A tryptophan, the only one in the target chain, lay in a helix at the site that an 86-residue minibinder was modelled against. The target was the Bacillota flagellar protein FliS. All structures and outcomes here were computed predictions, and none came from an assay.

Target sequence: MSETSKSYLTDEERTALSNASGAELTLLLYNQLIKLAGLEKDYIAAKDNENAKNCSDQIVKLLDYFISSLDNQYDTAKDFERMYVYLKGRAIEAESMILGNDSFGASSILNEIIRHITSIRDTWSKVMAASA

Starting binder: SKKYKFSKKEKEALKEYLEDINGGNFTDEDFKEAVKKYESKANRGQKKRKELKKILKSVFKKLGAKELAKIVFNDKKFKKAADLFQ

In silico complex, binder last:
């Protein structure tokens, strides 16, 4: 059970991520960030620190992938980098708060992360629709 | 800029948390101090939220999906994004 990397993806989600490209892939990954942050809140409420930490690790890993994929030749990439670096730092802080028994503080940070990523995702979706 | 203030729902959630960790043994003043503490922490997040909204407005005005794809999706090594969650 604990021998495998815990995955919160359904088979349908895994297939969608494997087949998506470009703007569609980014949208799906924002949705996964939102899902992971929500799951982390649920695990905090259940006092399941192992799964809460695993959610934080996956959020950070995904944000690192976003950061590493940016084409920094563009000034706009610097804006995205600032957003992602901020969110990464908040996710790390939430994990630290869980370990320090500040579950209310950790859950509050995750609510902020969800709000920020939702704003980014909704803006992304509008840009995709306007470009179609 | 306005300071962030907890809603009634947020105050209720904080009260439930304090009851859980303190066994229900805290004063109204302890609660008021906790509200101030957590509101201060949330206020930094709210200032960053305003900054993020400005950035998102700028990106939306400047770029279509084609240009954003160049900036964000420039590396084939990320086509198997599902593997990120292992």
């Amino acid at each position: 059970m604990s021998e495998t990397s815990k995955s919160y993806l359904t088979d349908e989600e895994r297939t969608a991520l494997s087949n998506a490209s470009g703007a569609e892939l980014t949208l799906l990954l924002y949705n996964q960030l939102i899902k992971l942050a929500g799951l982390e809140k649920d695990y905090i409420a259940a006092k399941d620190n192992e799964n809460a930490k695993n959610c934080s690790d996956q959020i950070v890993k995904l944000l690192d992938y976003f950061i590493s994929s940016l084409d920094n030749q563009y000034d706009t990439a610097k804006d995205f980098e600032r957003m992602y670096v901020y969110l990464k730092g908040r996710a790390i802080e939430a994990e630290s708060m869980i370990l320090g028994n500040d579950s209310f503080g950790a859950s509050s940070i995750l609510n902020e992360i969800i709000r920020h990523i939702t704003s980014i995702r909704d803006t992304w979706s509008k840009v995709m629709a306007a470009s179609a | 800029s306005k300071k962030y203030k907890f809603s009634k729902k947020e105050k209720e959630a904080l009260k439930e948390y304090l009851e859980d960790i303190n066994g229900g043994n805290f004063t109204d003043e302890d609660f008021k101090e906790a509200v101030k503490k957590y509101e201060s922490k949330a206020n930094r997040g709210q200032k960053k939220r305003k900054e993020l909204k400005k950035i998102l407005k700028s990106v939306f005005k400047k770029l279509g999906a084609k240009e954003l794809a160049k900036i964000v999706f420039n590396d084939k090594k990320f086509k198997k994004a599902a593997d990120l969650f292992q």

That tryptophan, Trp124, shared a hydrophobic patch with target Phe80 and Val127, which the binder's second and third helices covered. The first helix lay against target Phe104, and the fourth against a leucine-rich surface. Each round mutated the running best, initially the starting binder.

## Round 1: positions 72 and 86

Together, p.Val72Thr and p.Gln86Asp made a better predicted binder and became part of the running best. In helix 3, Thr72 kept valine's contacts with target Leu70 and Trp124 and added Phe80. At the binder's C-terminus, Gln86 had only grazed target Ser5, whereas Asp86 formed a salt bridge with target Arg14. The charge pairing was a plausible source of the gain, but neither mutation was tested alone.

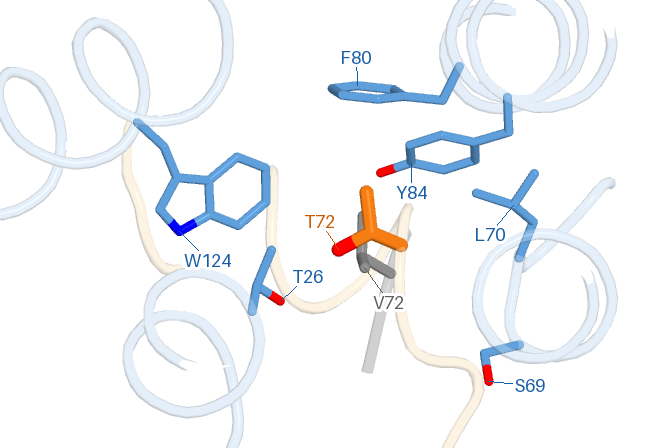
Binder p.Val72Thr near target Leu70, Phe80 and Trp124, with the old side chain gray, the new one orange and target residues blue. The close-ups each come from a single predicted structure, whose polar contacts are dashed; the discussion ignores those that don't recur across predictions.

## Round 2: position 84

The helix 4 mutation p.Leu84Val was predicted to be neutral and was not kept. Valine preserved the backbone hydrogen bonds to target Gln58 and Lys61, still lay against Lys61 and Tyr65, and added Leu62. A shorter aliphatic side chain apparently sufficed.

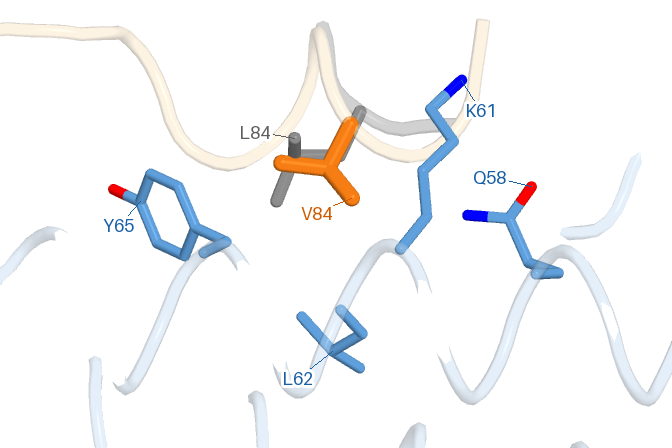
Binder p.Leu84Val with target Gln58, Lys61, Leu62 and Tyr65.

## Round 3: position 56

With p.Leu56Val in helix 2, predicted affinity was about the same, so leucine stayed. Leu56 had reached target Ser119 and Ile120, while valine met Met83 instead. One hydrophobic contact may have substituted for another.

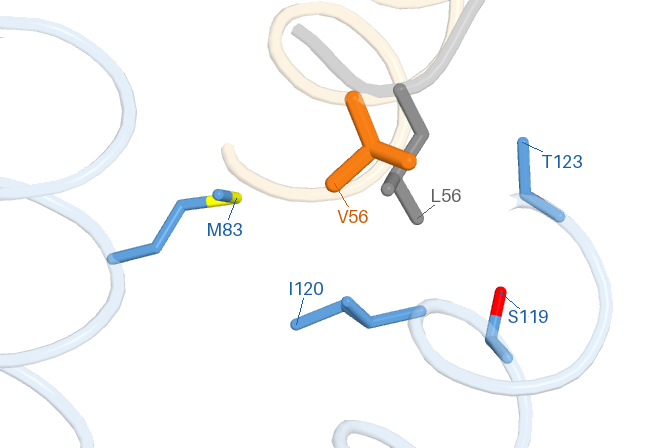
Binder p.Leu56Val with target Met83, Ser119, Ile120 and Thr123.

## Round 4: position 17

The helix 1 mutation p.Tyr17Ser left predicted binding essentially unchanged and was set aside. Tyrosine had rested against target Phe104, whereas serine only brushed Ser103 and Phe104. The binder's aromatic ring therefore seemed dispensable.

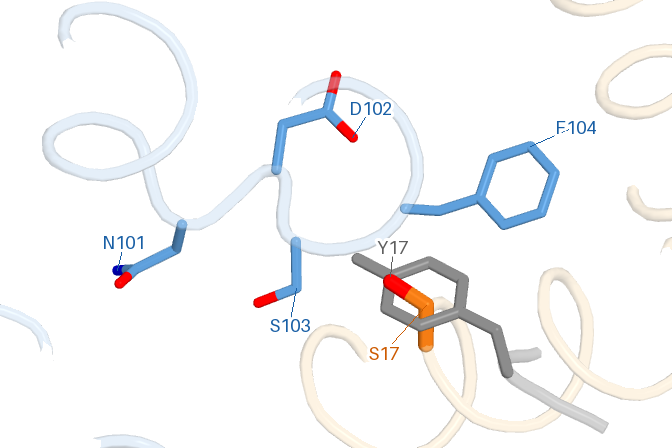
Binder p.Tyr17Ser beside target Asn101, Asp102, Ser103 and Phe104.

## Round 5: position 49

Introducing p.Arg49Phe into helix 2 was predicted to boost binding greatly, and it was carried forward. Arg49 had touched target His116 but held its positive charge close to target Arg115. Phenylalanine lay against both residues. The gain probably came from removing the repulsion and offering a flat, uncharged face to the histidine and arginine.

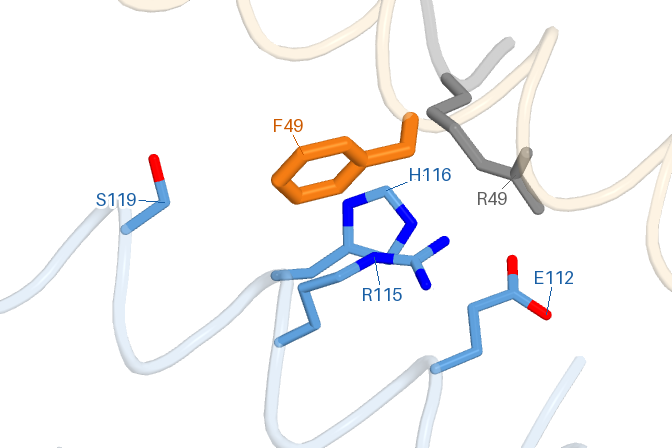
Binder p.Arg49Phe with target Glu112, Arg115, His116 and Ser119.

## Round 6: position 82

The design carrying p.Ala82Leu was a poorer predicted binder and was dropped. In helix 4, alanine had fitted against target Arg14 and Leu17, and leucine added Ser18. Elsewhere, contacts with target Thr26, Phe80 and Thr123 were lost as others formed. The extra bulk may have shifted how the binder sat.

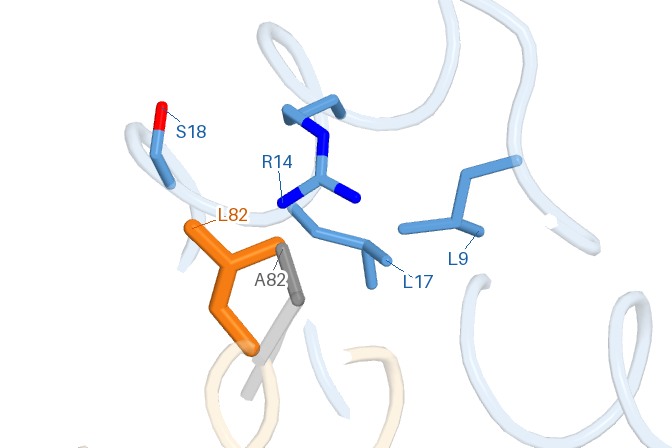
Binder p.Ala82Leu with target Leu9, Arg14, Leu17 and Ser18.

## Round 7: position 55

The helix 2 mutation p.Ile55Pro was predicted to be beneficial and joined the running best. Isoleucine had contacted target Asp79 and Arg82, and proline retained only Asp79. Nearby contacts rearranged: binder Leu52 moved from target His116 to Arg82, binder Lys53 hydrogen-bonded to target Ser119, and binder Phe49 lost target Arg115. Proline can bend a helix and may have reseated this one, but its own contacts did not explain the gain.

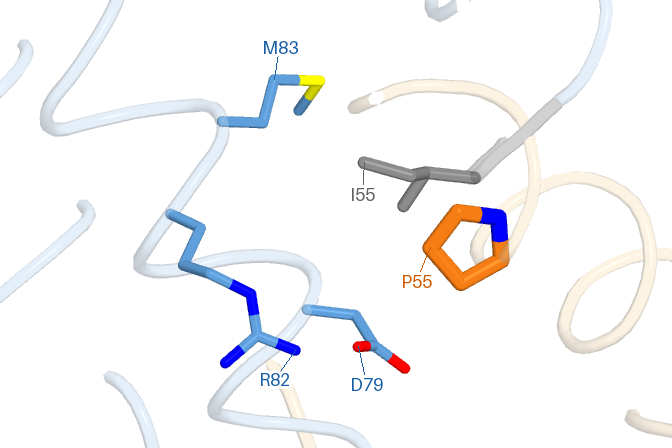
Binder p.Ile55Pro with target Asp79, Arg82 and Met83.

## Round 8: position 77

Predicted affinity held level with the loop mutation p.Lys77Asn, which was not retained. Lysine had skimmed target Ser68, while asparagine contacted Tyr65 and hydrogen-bonded to Ser69. Such a bond may do little more than replace one made to water.

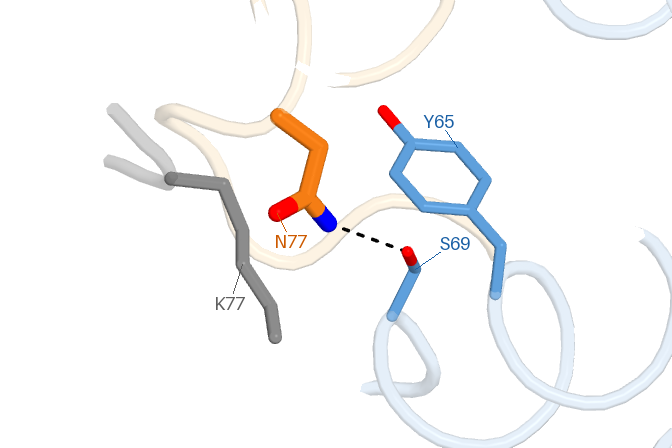
Binder p.Lys77Asn with target Tyr65 and Ser69, the old binder overlaid on the new pose.

## Round 9: positions 59 and 68

Combining p.Val59Ile and p.Leu68Ile was predicted to be neutral, and the running best stood. In helix 2, Ile59 extended valine's contact with target Thr76 to Asp79 and Phe80. In helix 3, Ile68 kept target Phe80 and Trp124 but lost Val127. The effects could have cancelled, or both could have been negligible.

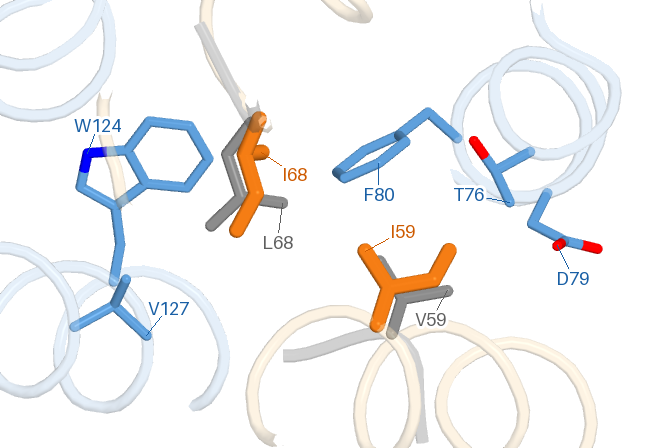
Binder p.Val59Ile and p.Leu68Ile with target Thr76, Asp79, Phe80, Trp124 and Val127.

## Round 10: position 74

The p.Asn74Ala variant was predicted to bind about as well as the running best and went no further. Both residues at this loop position made a backbone-to-backbone hydrogen bond with target Ser69, an interaction that needs no particular side chain.

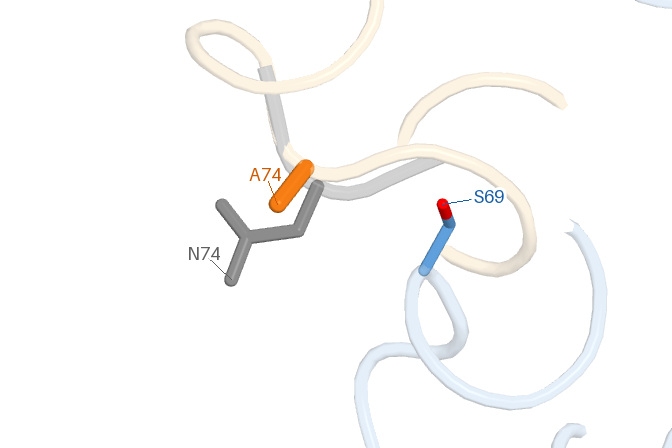
Binder p.Asn74Ala beside target Ser69.

## Round 11: position 63

The loop mutation p.Leu63Phe made no clear difference to predicted binding and was not adopted. Leucine had only glanced off target Val127, and phenylalanine was similarly marginal against Thr76 and Val127. The larger ring seemed to find nothing to fill.

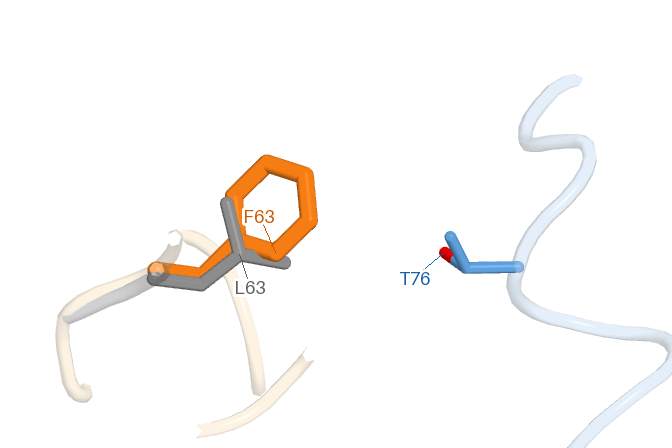
Binder p.Leu63Phe near target Thr76.

## Round 12: position 72

For p.Thr72Gln, predicted affinity was neither higher nor lower, and threonine remained. Glutamine gave up threonine's packing against target Leu70, Phe80 and Trp124. It instead contacted target Phe66 and Tyr84, hydrogen-bonding to both, and formed a backbone bond with Leu70. The polar interactions may have offset the lost packing.

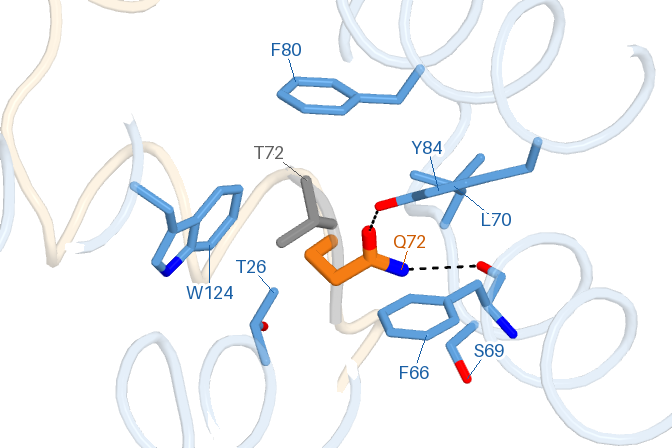
Binder p.Thr72Gln with target Phe66, Leu70, Phe80, Tyr84 and Trp124.

## Round 13: positions 48 and 77

The pair p.Lys48Arg and p.Lys77Leu was predicted to be neutral, and neither was kept. In helix 2, arginine lay against target Tyr86 as lysine had. Leu77, like the lysine it replaced, scarcely reached target Ser68. Together with round 8, this suggested that position 77 tolerated varied chemistry.

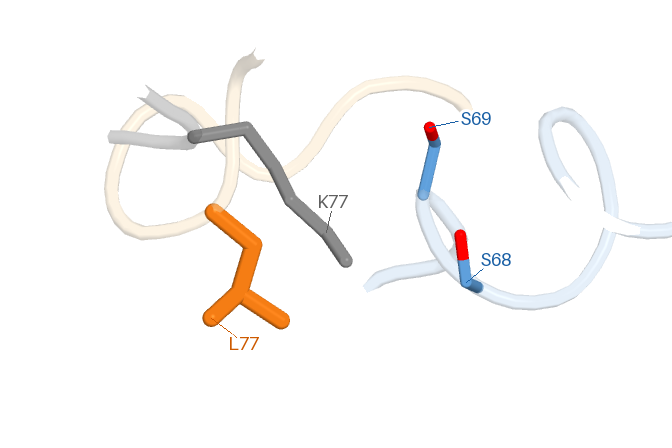
Binder p.Lys77Leu near target Ser68 and Ser69.

## Round 14: positions 14 and 86

With p.Leu14Phe and p.Asp86Asn, the design was predicted to bind far worse and was discarded. In helix 1, Phe14 met target Phe104 as leucine had, but nearby binder Asp20 lost its salt bridge to target Lys47. Asn86 reduced the salt bridge with target Arg14 to a hydrogen bond. The missing charge, crowding by the new ring, or both could have been responsible.

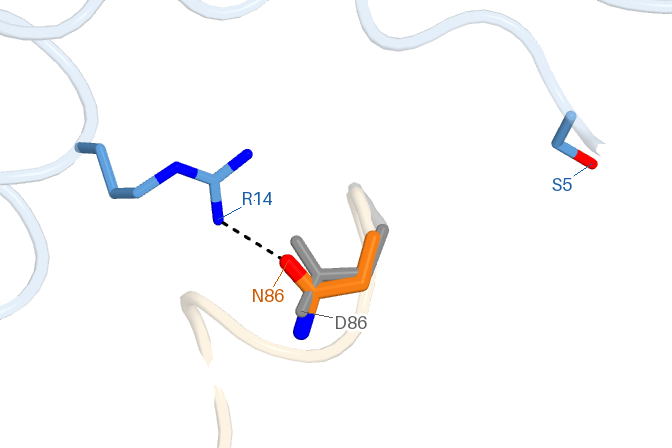
Binder p.Asp86Asn with target Ser5 and Arg14.

## Round 15: position 17

The mutation p.Tyr17Glu had little effect on predicted affinity and was not carried forward. Tyrosine had hydrogen-bonded to the backbone of target Asn101 and contacted Asp102 and Phe104. Glutamate bonded to the backbone of target Ser103 and Phe104, but brought its negative charge near Asp102. Unlike position 49, this position appeared to tolerate a neighbouring like charge.

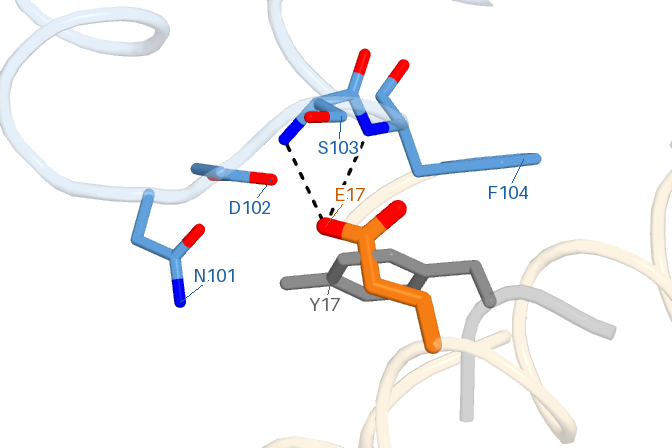
Binder p.Tyr17Glu with target Asn101, Asp102, Ser103 and Phe104.

## Round 16: positions 56 and 85

Jointly, p.Leu56Tyr and p.Phe85Tyr were predicted to be strongly deleterious and were rejected. Tyr56 kept leucine's contacts with target Phe80 and Met83 but lost Asp79. In helix 4, Phe85 had nestled among target Leu9, Leu17, Leu29, Gln32, Gln58 and Leu62, with a backbone hydrogen bond to Ser7. Tyr85 retained only Leu9. A hydroxyl probably suited this largely nonpolar pocket poorly, although Tyr56 may also have contributed.

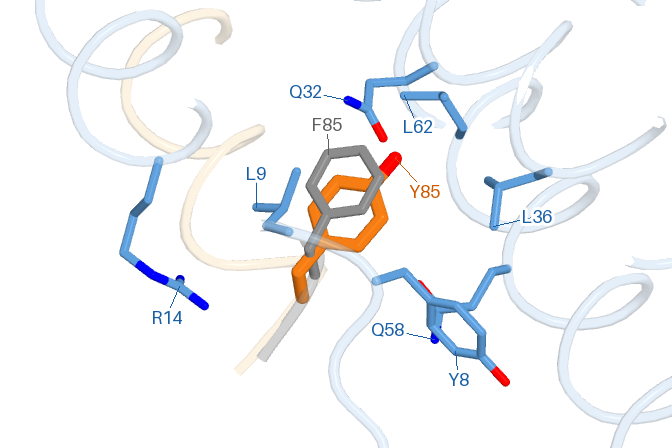
Binder p.Phe85Tyr with target Leu9, Gln32, Leu36, Gln58 and Leu62.

## Round 17: position 17

Substituting p.Tyr17Trp gave a comparable predicted binder, so tyrosine stayed. Tryptophan kept the contacts with target Asp102 and Phe104, and hydrogen-bonded to Ser103 in place of Asn101. Small, acidic and bulky residues had all fared alike here, implying that this side chain mattered little.

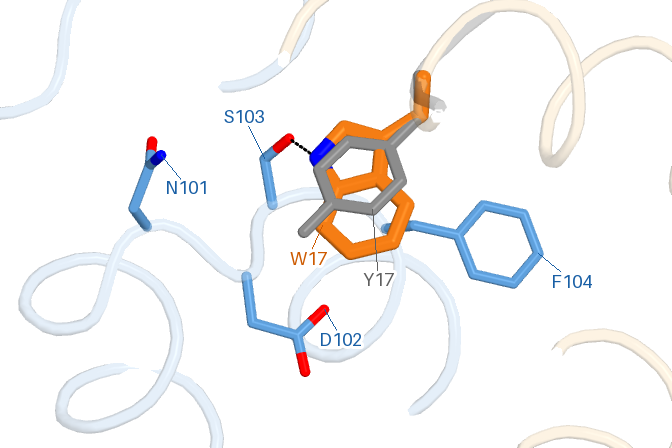
Binder p.Tyr17Trp with target Asn101, Asp102, Ser103 and Phe104.

## Round 18: position 71

In helix 3, p.Ile71Val was predicted to be neutral and was not taken up. Valine lost target Thr76 but preserved the backbone hydrogen bond with target Asp71 and the contacts with Tyr74, Ala77 and Phe80. Those shared interactions were apparently enough.

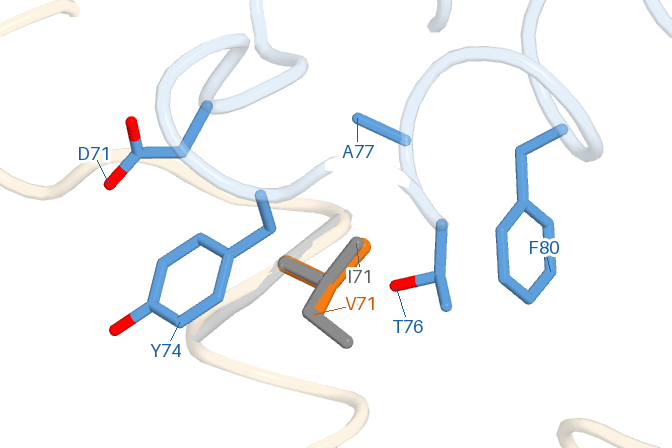
Binder p.Ile71Val with target Asp71, Tyr74, Thr76, Ala77 and Phe80.

## The resulting design

The overall best was the round 7 design, carrying p.Arg49Phe, p.Ile55Pro, p.Val72Thr and p.Gln86Asp. It was predicted to bind far better than the starting binder, with a confidently modelled interface.

Final binder: SKKYKFSKKEKEALKEYLEDINGGNFTDEDFKEAVKKYESKANRGQKKFKELKKPLKSVFKKLGAKELAKITFNDKKFKKAADLFD

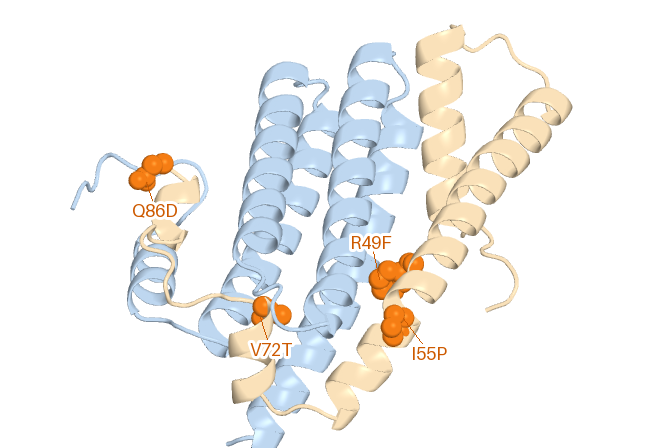
The final complex, with the target pale blue, the binder pale orange and side chains that differ from the start as orange spheres.

## What the predictions favored

The clearest preference was for phenylalanine over arginine at binder position 49, facing target His116 near Arg115. Proline was favored over isoleucine at 55. At the binder's C-terminus, the predictions favored a small residue at 82. They also supported Phe85 in the leucine-lined pocket and an acidic residue at 86 opposite target Arg14, though both inferences came from paired mutations.

Binder Leu56, Phe60, Leu68, Ile71 and Thr72 covered the hydrophobic surface around target Phe80 and Trp124, where the modest aliphatic swaps tried were tolerated. Binder Phe6, Leu14 and Tyr38 surrounded target Phe104, while positions 17, 63, 74 and 77 accepted every replacement tested.

The predictions argued against a positive charge at 49, extra bulk at 82, Phe14 combined with Asn86, and tyrosines at both 56 and 85.